Student: The target is a core-binding (CB) domain-containing protein from a Clostridiales bacterium: MTNKQLLNKMKNDMRMRNFSHYTYDSYLGKTKAIMKYFGEKKLEDVTTEELRRFLLKYLKDERKLGDRSINYYNSVIRFIYEVTLDKVLNKKQIPMRKQKKCVYKVLTKEELSTFFNVCDNFKFKTIFMLVYGS

The starting design is a 78-residue minibinder: PFFFFLVLFLLFQLFKDFLDDFKKKHGDDFSKDDLDNFFDNFEQKAFYFVKDNFKKRGLDDQQVNDFFDKFIDTFYDV

Co-folded model of the target and the binder:
């Protein structure tokens, strides 16, 4: 199956599941990134070990992505192989990463107000350092 | 470099606008579901804001994904 054929089938598989417009676009974008990483290698020929290297060595170590984003890629990979390619994955060898609880989801109203005041300076500094540090 | 900084600055202003609207709508009387919806709506809006701005500069979907993933991880892992 070519990358073009895979993308077309994946689009239909997502439409069958009534994915939101955001999820549809996000899954396609991440699939294209996965295809670019593997180059001329067909995704159906990618091994579990190569997927482990993509998630760990590329996404975590090289691109410095957080656990949430790595898990999102893992979800896309599981959809590609189990739904679009109809192939069984060794999920034990590509586990979801444990996420810390999201601070925004556990805060009280008063803590949230304090956090947003600090967040204005901290988030701006963090985002600036990400751009500056690249 | 200036372009990416400008996009980040505008994303920050977008977040402040979303926060102000949330405070006007809910005040101090909001649920956990209200917060979840707020962040989901912001994430969706921010994604398309980045995508639209990158498309105007001829940047591809991979560059959008790379930038947005790092940006949104900051909200959830800080």
């Amino acid at each position: 199956m070519t990358n073009k054929q895979l993308l077309n089938k994946m689009k239909n598989d997502m439409r069958m599941r009534n994915f939101s417009h955001y999820t549809y676009d996000s899954y396609l974008g991440k699939t294209k990134a996965i295809m670019k990483y593997f180059g001329e290698k067909k995704l159906e020929d990618v091994t579990t070990e190569e997927l482990r290297r993509f998630l760990l060595k590329y996404l975590k170590d090289e691109r410095k992505l957080g656990d949430r984003s790595i898990n999102y890629y893992n979800s896309v990979i599981r959809f590609i192989y189990e739904v679009t390619l109809d192939k069984v994955l060794n999920k034990k060898q590509i586990p979801m990463r444990k996420q810390k609880k999201c601070v925004y989801k556990v805060l009280t109203k008063e803590e949230l107000s304090t956090f947003f005041n600090v967040c204005d300076n901290f988030k701006f500094k963090t985002i600036f350092m990400l751009v500056y540090g690249s | 470099p200036f372009f990416f900084f400008l996009v980040l600055f505008l994303l920050f202003q977008l977040f402040k606008d979303f926060l102000d609207d949330f405070k006007k709508k809910h005040g101090d009387d909001f649920s956990k579901d209200d917060l979840d919806n707020f962040f989901d709506n912001f994430e969706q809006k921010a994604f398309y804001f980045v995508k639209d701005n990158f498309k105007k500069r001829g940047l591809d979907d991979q560059q959008v994904n790379d930038f947005f993933d790092k940006f949104i991880d900051t909200f959830y892992d800080v």

How does it sit?

Tutor: Every structure and binding effect here is inferred by computation, not observed. The binder's first helix lies against target Phe116 and Phe128, its second against Tyr22 and Tyr104, and its third pairs aspartates with Lys30, Lys32 and Arg63. Each candidate is compared with the template, the best design so far.

Student: Take p.Phe4Tyr/p.Lys70Arg. Binder Phe4 has no lasting contact, and Lys70 grazes target Arg63 and Leu65. Does this candidate hold on as well?

Tutor: Just as well, by prediction; the template stays. Tyr4 finds no partner. Arg70 hydrogen-bonds to target Arg63's backbone, but their like charges may cancel the gain.

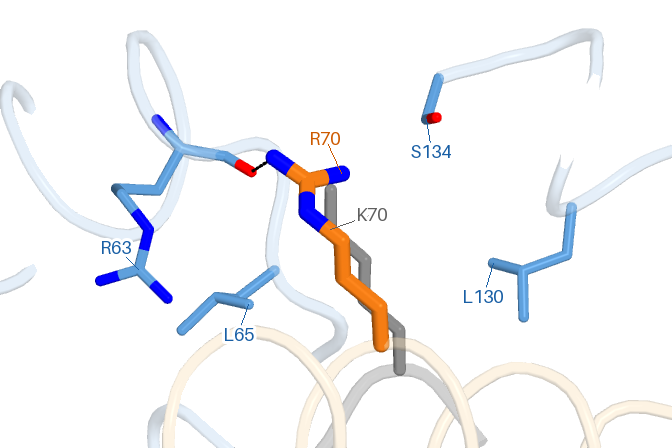
p.Lys70Arg near target Arg63 and Leu65, with the old side chain gray, the new one orange and target residues blue. Each close-up shows one of several predicted models, with close polar atoms joined by dashes; some don't hold up in repeat predictions, and the text doesn't count them.

Student: Binder Tyr76 rests on target Arg68 and Cys102. Does p.Tyr76Asn raise, lower or preserve binding?

Tutor: It preserves predicted binding and is not adopted. Asn76 keeps only the Arg68 contact, while binder Leu35 gains target Phe116, perhaps compensating.

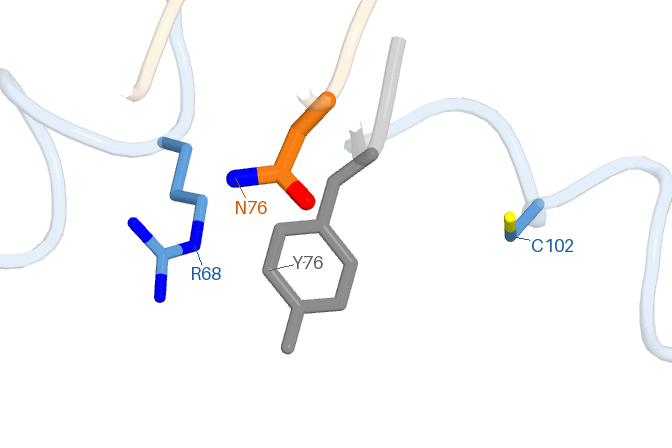
p.Tyr76Asn beside target Arg68 and Cys102.

Student: Binder Lys32 hydrogen-bonds to target Lys105's backbone. True or false: with p.Lys32Gln, binding falls below the template's.

Tutor: False; modelled binding is level, so Lys32 stays. Gln32 only brushes target Tyr104 and Lys105, but new packing by binder Phe12, Phe15 and Phe39 may offset that.

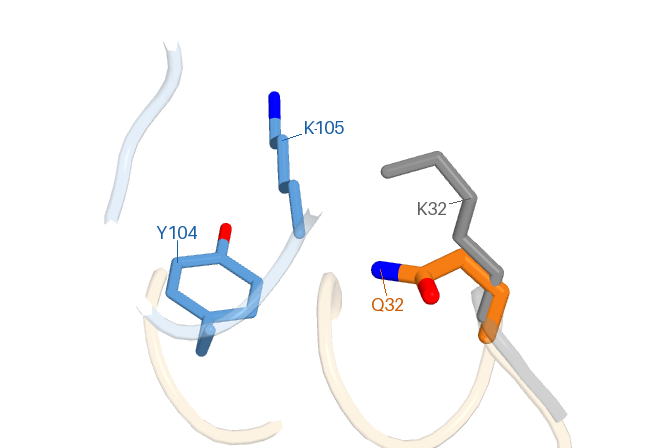
p.Lys32Gln beside target Tyr104 and Lys105.

Student: Binder Leu35 skims target Tyr104 and Leu112; Phe47 lies on Tyr22 and Asp25. True or false: p.Leu35Val/p.Phe47Tyr boosts affinity.

Tutor: True, predicted affinity rises, and this becomes the template. Val35 nestles against target Tyr104, Leu112 and Phe116. Tyr47 keeps only Tyr22, and binder Lys51 loses its salt bridge to Asp25. Valine may fit that hydrophobic patch better, but neither replacement is tested alone.

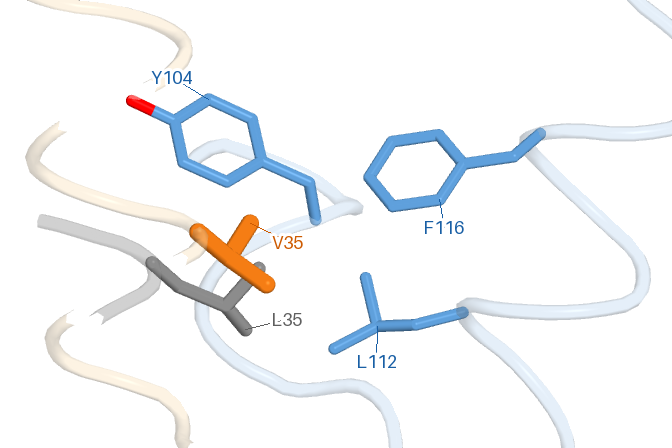
p.Leu35Val among target Tyr104, Leu112 and Phe116.

Student: Binder Asp61 now just reaches target Lys32. Would p.Asp61Gln bind any differently?

Tutor: Yes, more weakly in the model, so Asp61 stays. Gln61 meets target Gly29 but gives up a negative charge that probably suits the nearby lysine.

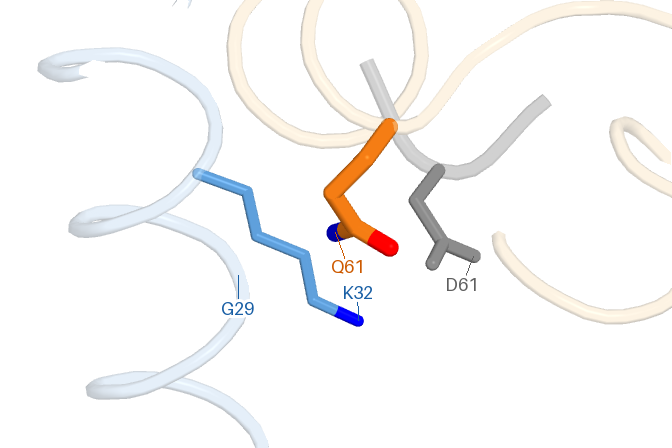
p.Asp61Gln near target Gly29 and Lys32.

Student: Binder Asp73 hydrogen-bonds to target Gly66 and Ser69; Tyr76 touches Arg68, Cys102 and Tyr104. Does p.Asp73Arg/p.Tyr76His hold on as well?

Tutor: No, it is predicted to hold far less well and is dropped. No reliable pose emerges. Arginine may disrupt the hydrogen bonds and repel target Arg68, but histidine could share the blame.

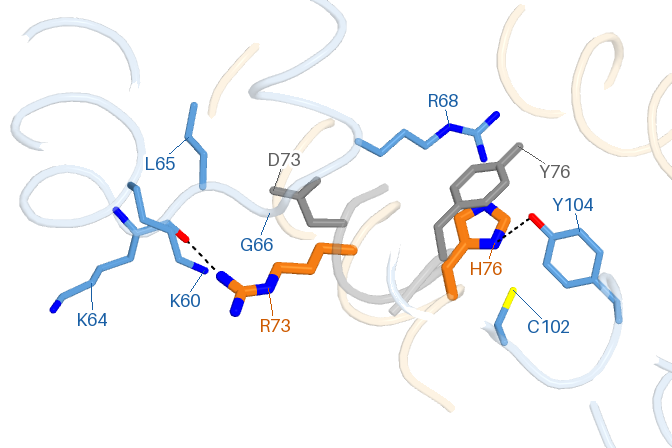
p.Asp73Arg/p.Tyr76His near target Gly66, Arg68, Cys102 and Tyr104.

Student: What does p.Lys23His/p.Tyr76Phe do to binding? Binder Lys23 grazes target Phe116 and Asn117, and Tyr76 sits as before.

Tutor: Computed binding is preserved, as is the template. His23 brushes target Phe116; Phe76 retains Cys102 and Tyr104, suggesting that the hydroxyl is dispensable.

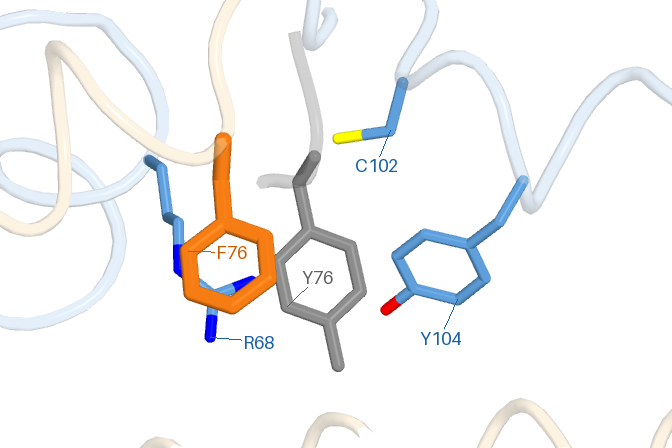
p.Tyr76Phe beside target Arg68, Cys102 and Tyr104.

Student: Binder Phe12 leans on target Lys123. True or false: p.Phe12Gln weakens binding.

Tutor: False; predicted binding improves, making this the template. Gln12 hydrogen-bonds to target Asn121 and lies against Phe124, which binder Phe71 now also reaches. A slimmer, polar side chain may suit this edge of the hydrophobic surface.

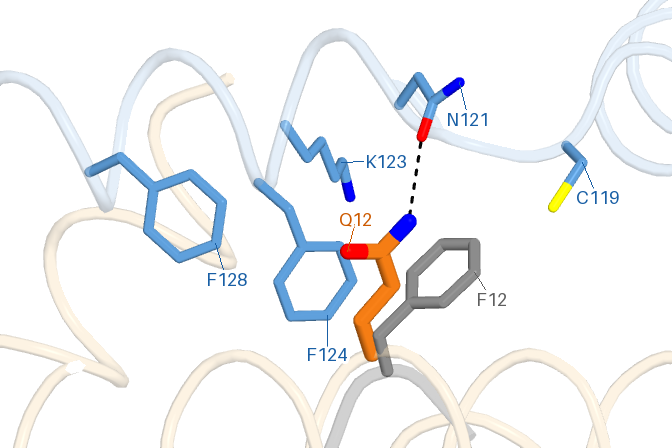
p.Phe12Gln near target Asn121, Lys123 and Phe124.

Student: With binder Gln12 on target Asn121 and Phe124, true or false: p.Gln12Met increases affinity.

Tutor: False; modelled affinity falls, so Gln12 stays. Met12 keeps target Phe124 but lacks the hydrogen bond, and binder Phe71 leaves Phe124. Greasy contact alone seems insufficient here.

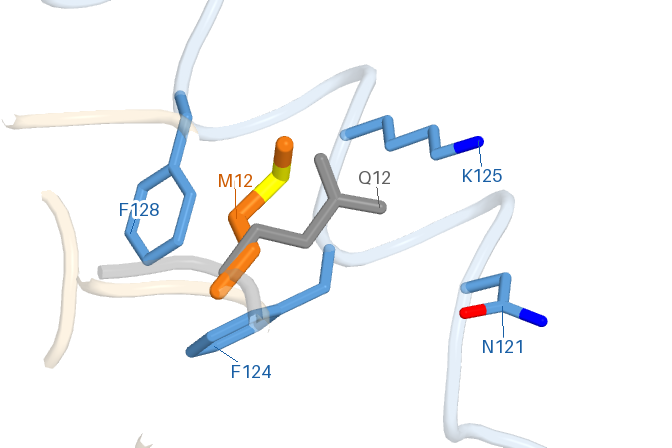
p.Gln12Met near target Asn121 and Phe124.

Student: Binder Tyr76 still spans target Arg68, Cys102 and Tyr104. Would p.Tyr76Ile make a difference?

Tutor: Yes, predicted binding weakens, and it is set aside. Ile76 scarcely reaches target Cys102, probably lacking the ring's length and breadth.

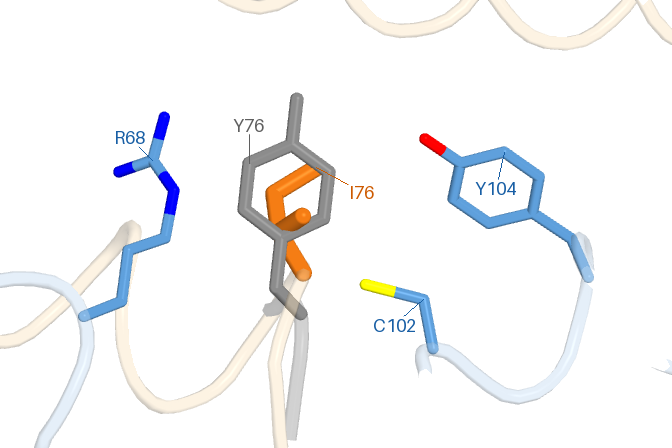
p.Tyr76Ile beside target Arg68, Cys102 and Tyr104.

Student: Binder Asp36 lightly touches target Tyr104 and Lys105. Does p.Asp36Ser hold on as well?

Tutor: No, less well by prediction; Asp36 stays. Ser36 only skims target Tyr104, and binder Phe71 and Tyr76 lose contacts. The negative charge near target Lys105 may be useful.

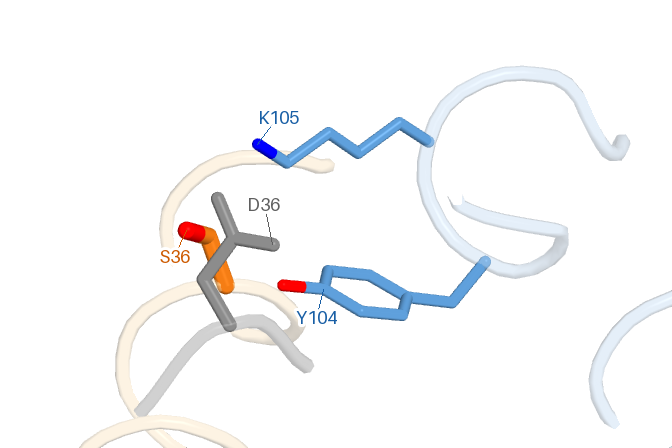
p.Asp36Ser near target Tyr104 and Lys105.

Student: The binder's terminal Val78 sits against target Phe122, Lys123 and Thr126. Does p.Val78Leu raise, lower or preserve binding?

Tutor: It raises computed binding and becomes the template. Yet Leu78 merely grazes target Val103. Elsewhere, binder Asp66 gains a backbone hydrogen bond with target Arg63, and Gln62 trades its hydrogen bond to Lys36 for contact with Ala33. The local contacts don't explain the gain.

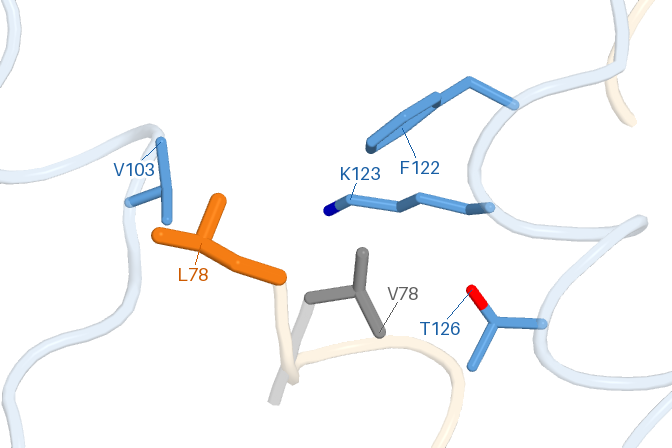
p.Val78Leu near target Val103, Phe122, Lys123 and Thr126.

Student: Binder Phe75 presses on target Lys123 and Phe124. True or false: p.Phe75Leu binds less well than the template.

Tutor: True, in the model, so Phe75 stays. Leu75 hardly reaches target Phe124 and Ile127, and binder Gln12 and Asn65 lose hydrogen bonds. Leucine probably underfills the ring's space.

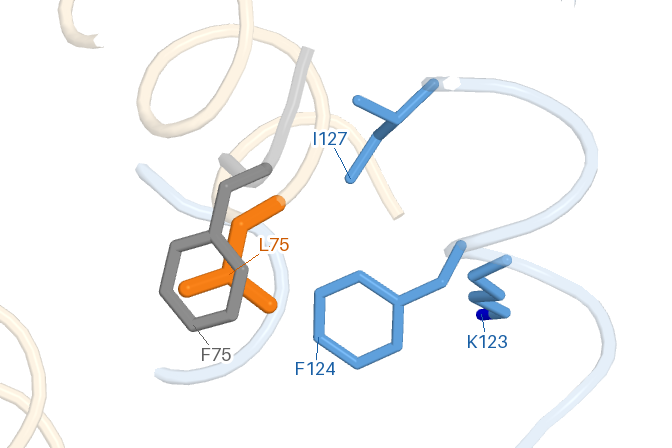
p.Phe75Leu beside target Lys123, Phe124 and Ile127.

Student: Binder Phe4 still lacks a steady partner. True or false: p.Phe4Glu boosts affinity.

Tutor: False; predicted affinity stays level, and the template stands. Glu4 also makes no lasting contact. Binder Gln12 loses its hydrogen bond to target Asn121, so that bond may not be essential.

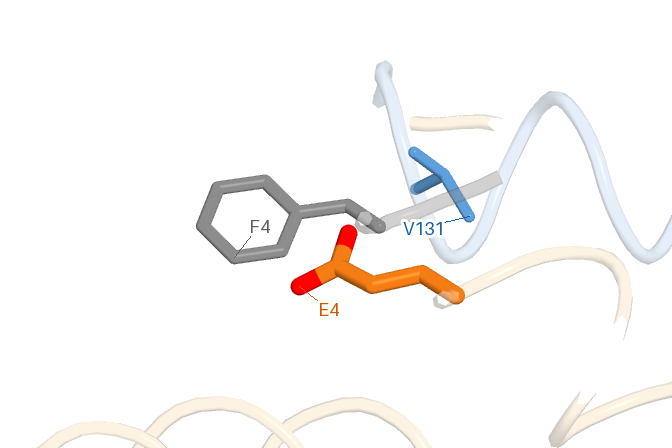
p.Phe4Glu near target Val131.

Student: Binder Gln13 has no steady contact, and Ile72 brushes target Ser69. Would p.Gln13Lys/p.Ile72Met bind differently?

Tutor: Yes, far more weakly by prediction, and it is discarded. Lys13 finds no partner and Met72 grazes target Arg68. Binder Asp66 loses its backbone hydrogen bond to target Arg63, and Asp69 its salt bridge there. The third helix may shift, though neither replacement can be singled out.

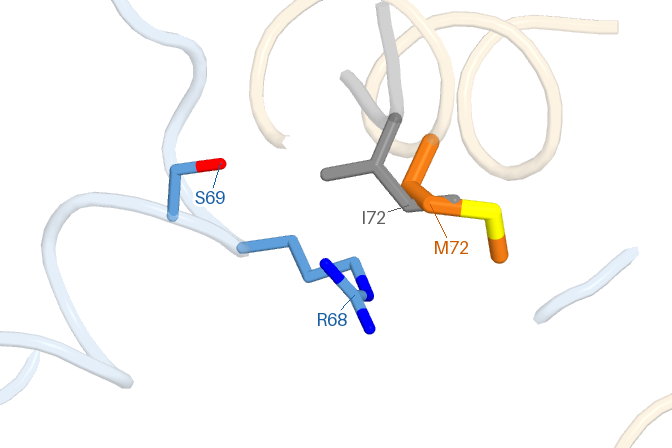
p.Ile72Met near target Arg68 and Ser69.

Student: Binder Asn53 makes no lasting target contact. Does p.Asn53Glu hold on as well?

Tutor: Yes, just as well in the model; the template is unchanged. Glu53 also lies clear of the target, which probably explains the tolerance, although Gln12's hydrogen bond again disappears.

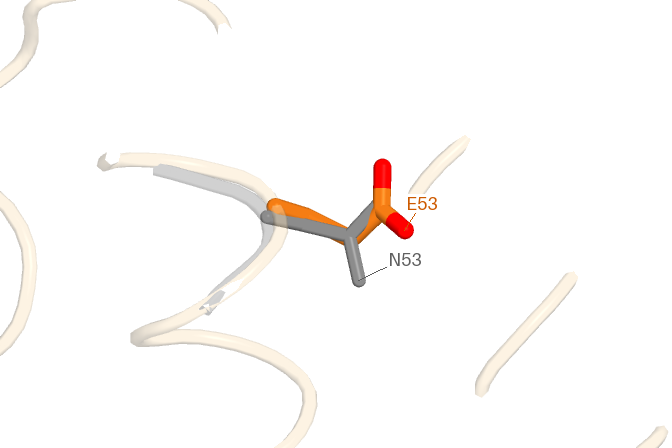
p.Asn53Glu, with no target residue close enough to draw.

Student: What does p.Tyr76Asn do on this template, where binder Tyr76 touches target Arg68, Cys102 and Tyr104?

Tutor: It lowers predicted binding greatly, so Tyr76 stays. Asn76 retains only Cys102, and binder Asn65 loses hydrogen bonds to target Lys30 and Tyr73. The same replacement is neutral in the starting design, where the ring does not rest on Tyr104, so its value seems to depend on the surrounding fit.

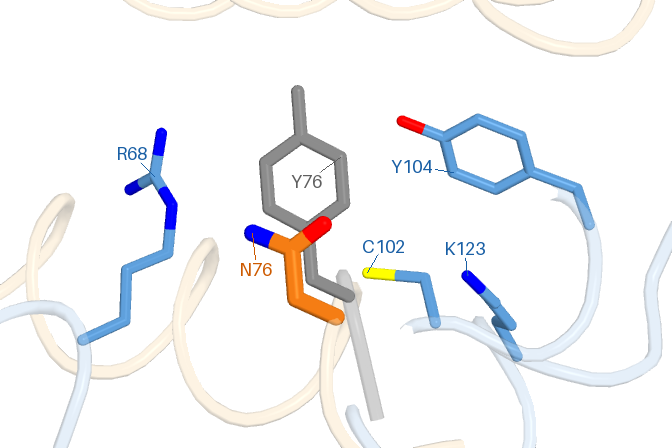
p.Tyr76Asn near target Arg68, Cys102 and Tyr104.

Student: Binder Asp36 still skims target Tyr104 and Lys105. True or false: p.Asp36Lys weakens binding.

Tutor: True, as modelled, and it is not kept. Lys36 lies against target Tyr104, but binder Tyr76 loses that residue and Cys102. Like serine, lysine removes a negative charge that may complement target Lys105.

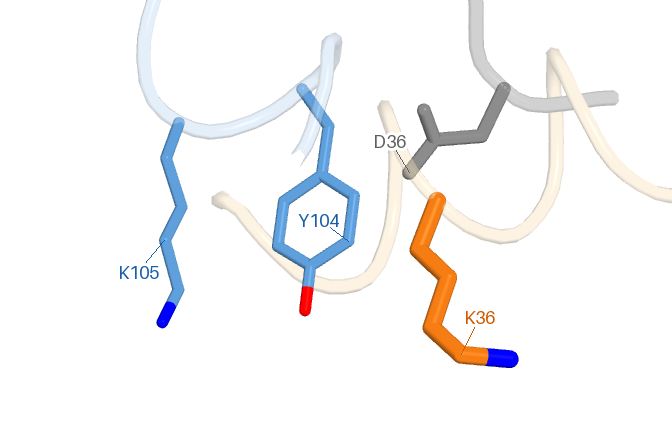
p.Asp36Lys near target Tyr104 and Lys105.

Student: Which design is best overall?

Tutor: The one carrying p.Phe12Gln/p.Leu35Val/p.Phe47Tyr/p.Val78Leu, predicted to bind far better than the start, with a confidently modelled interface: PFFFFLVLFLLQQLFKDFLDDFKKKHGDDFSKDDVDNFFDNFEQKAYYFVKDNFKKRGLDDQQVNDFFDKFIDTFYDL

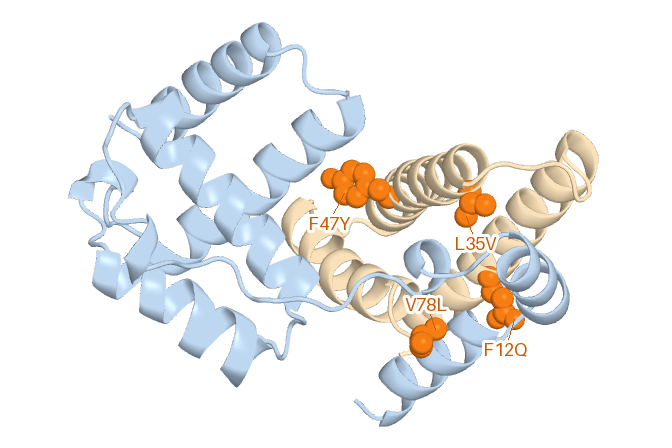
The final complex, with the target pale blue, the binder pale orange and side chains that differ from the start as orange spheres.

Student: What does this target want from a binder?

Tutor: The predictions favor hydrophobic packing flanked by polar contacts. Binder Val35 and Phe39 cover target Tyr104 and Phe116, while Phe15, Phe71 and Phe75 gather around Phe124. Binder Tyr47, which arrives together with Val35, joins Tyr48 on target Tyr22. The models prefer a ring at binder position 75, and at 76 once the fit matures, glutamine over phenylalanine or methionine at 12, and leucine over valine at 78, for unclear reasons.

They also favor aspartate at binder positions 36 and 61, near target lysines. Binder Asp66 and Asp69 pair with target Arg63, and Asp73 hydrogen-bonds to Gly66 and Ser69. Positions 4 and 53 tolerate the changes tried. The predictions argue against removing the acids at 36 and 61, shrinking the rings at 75 and 76, or introducing either p.Asp73Arg/p.Tyr76His or p.Gln13Lys/p.Ile72Met.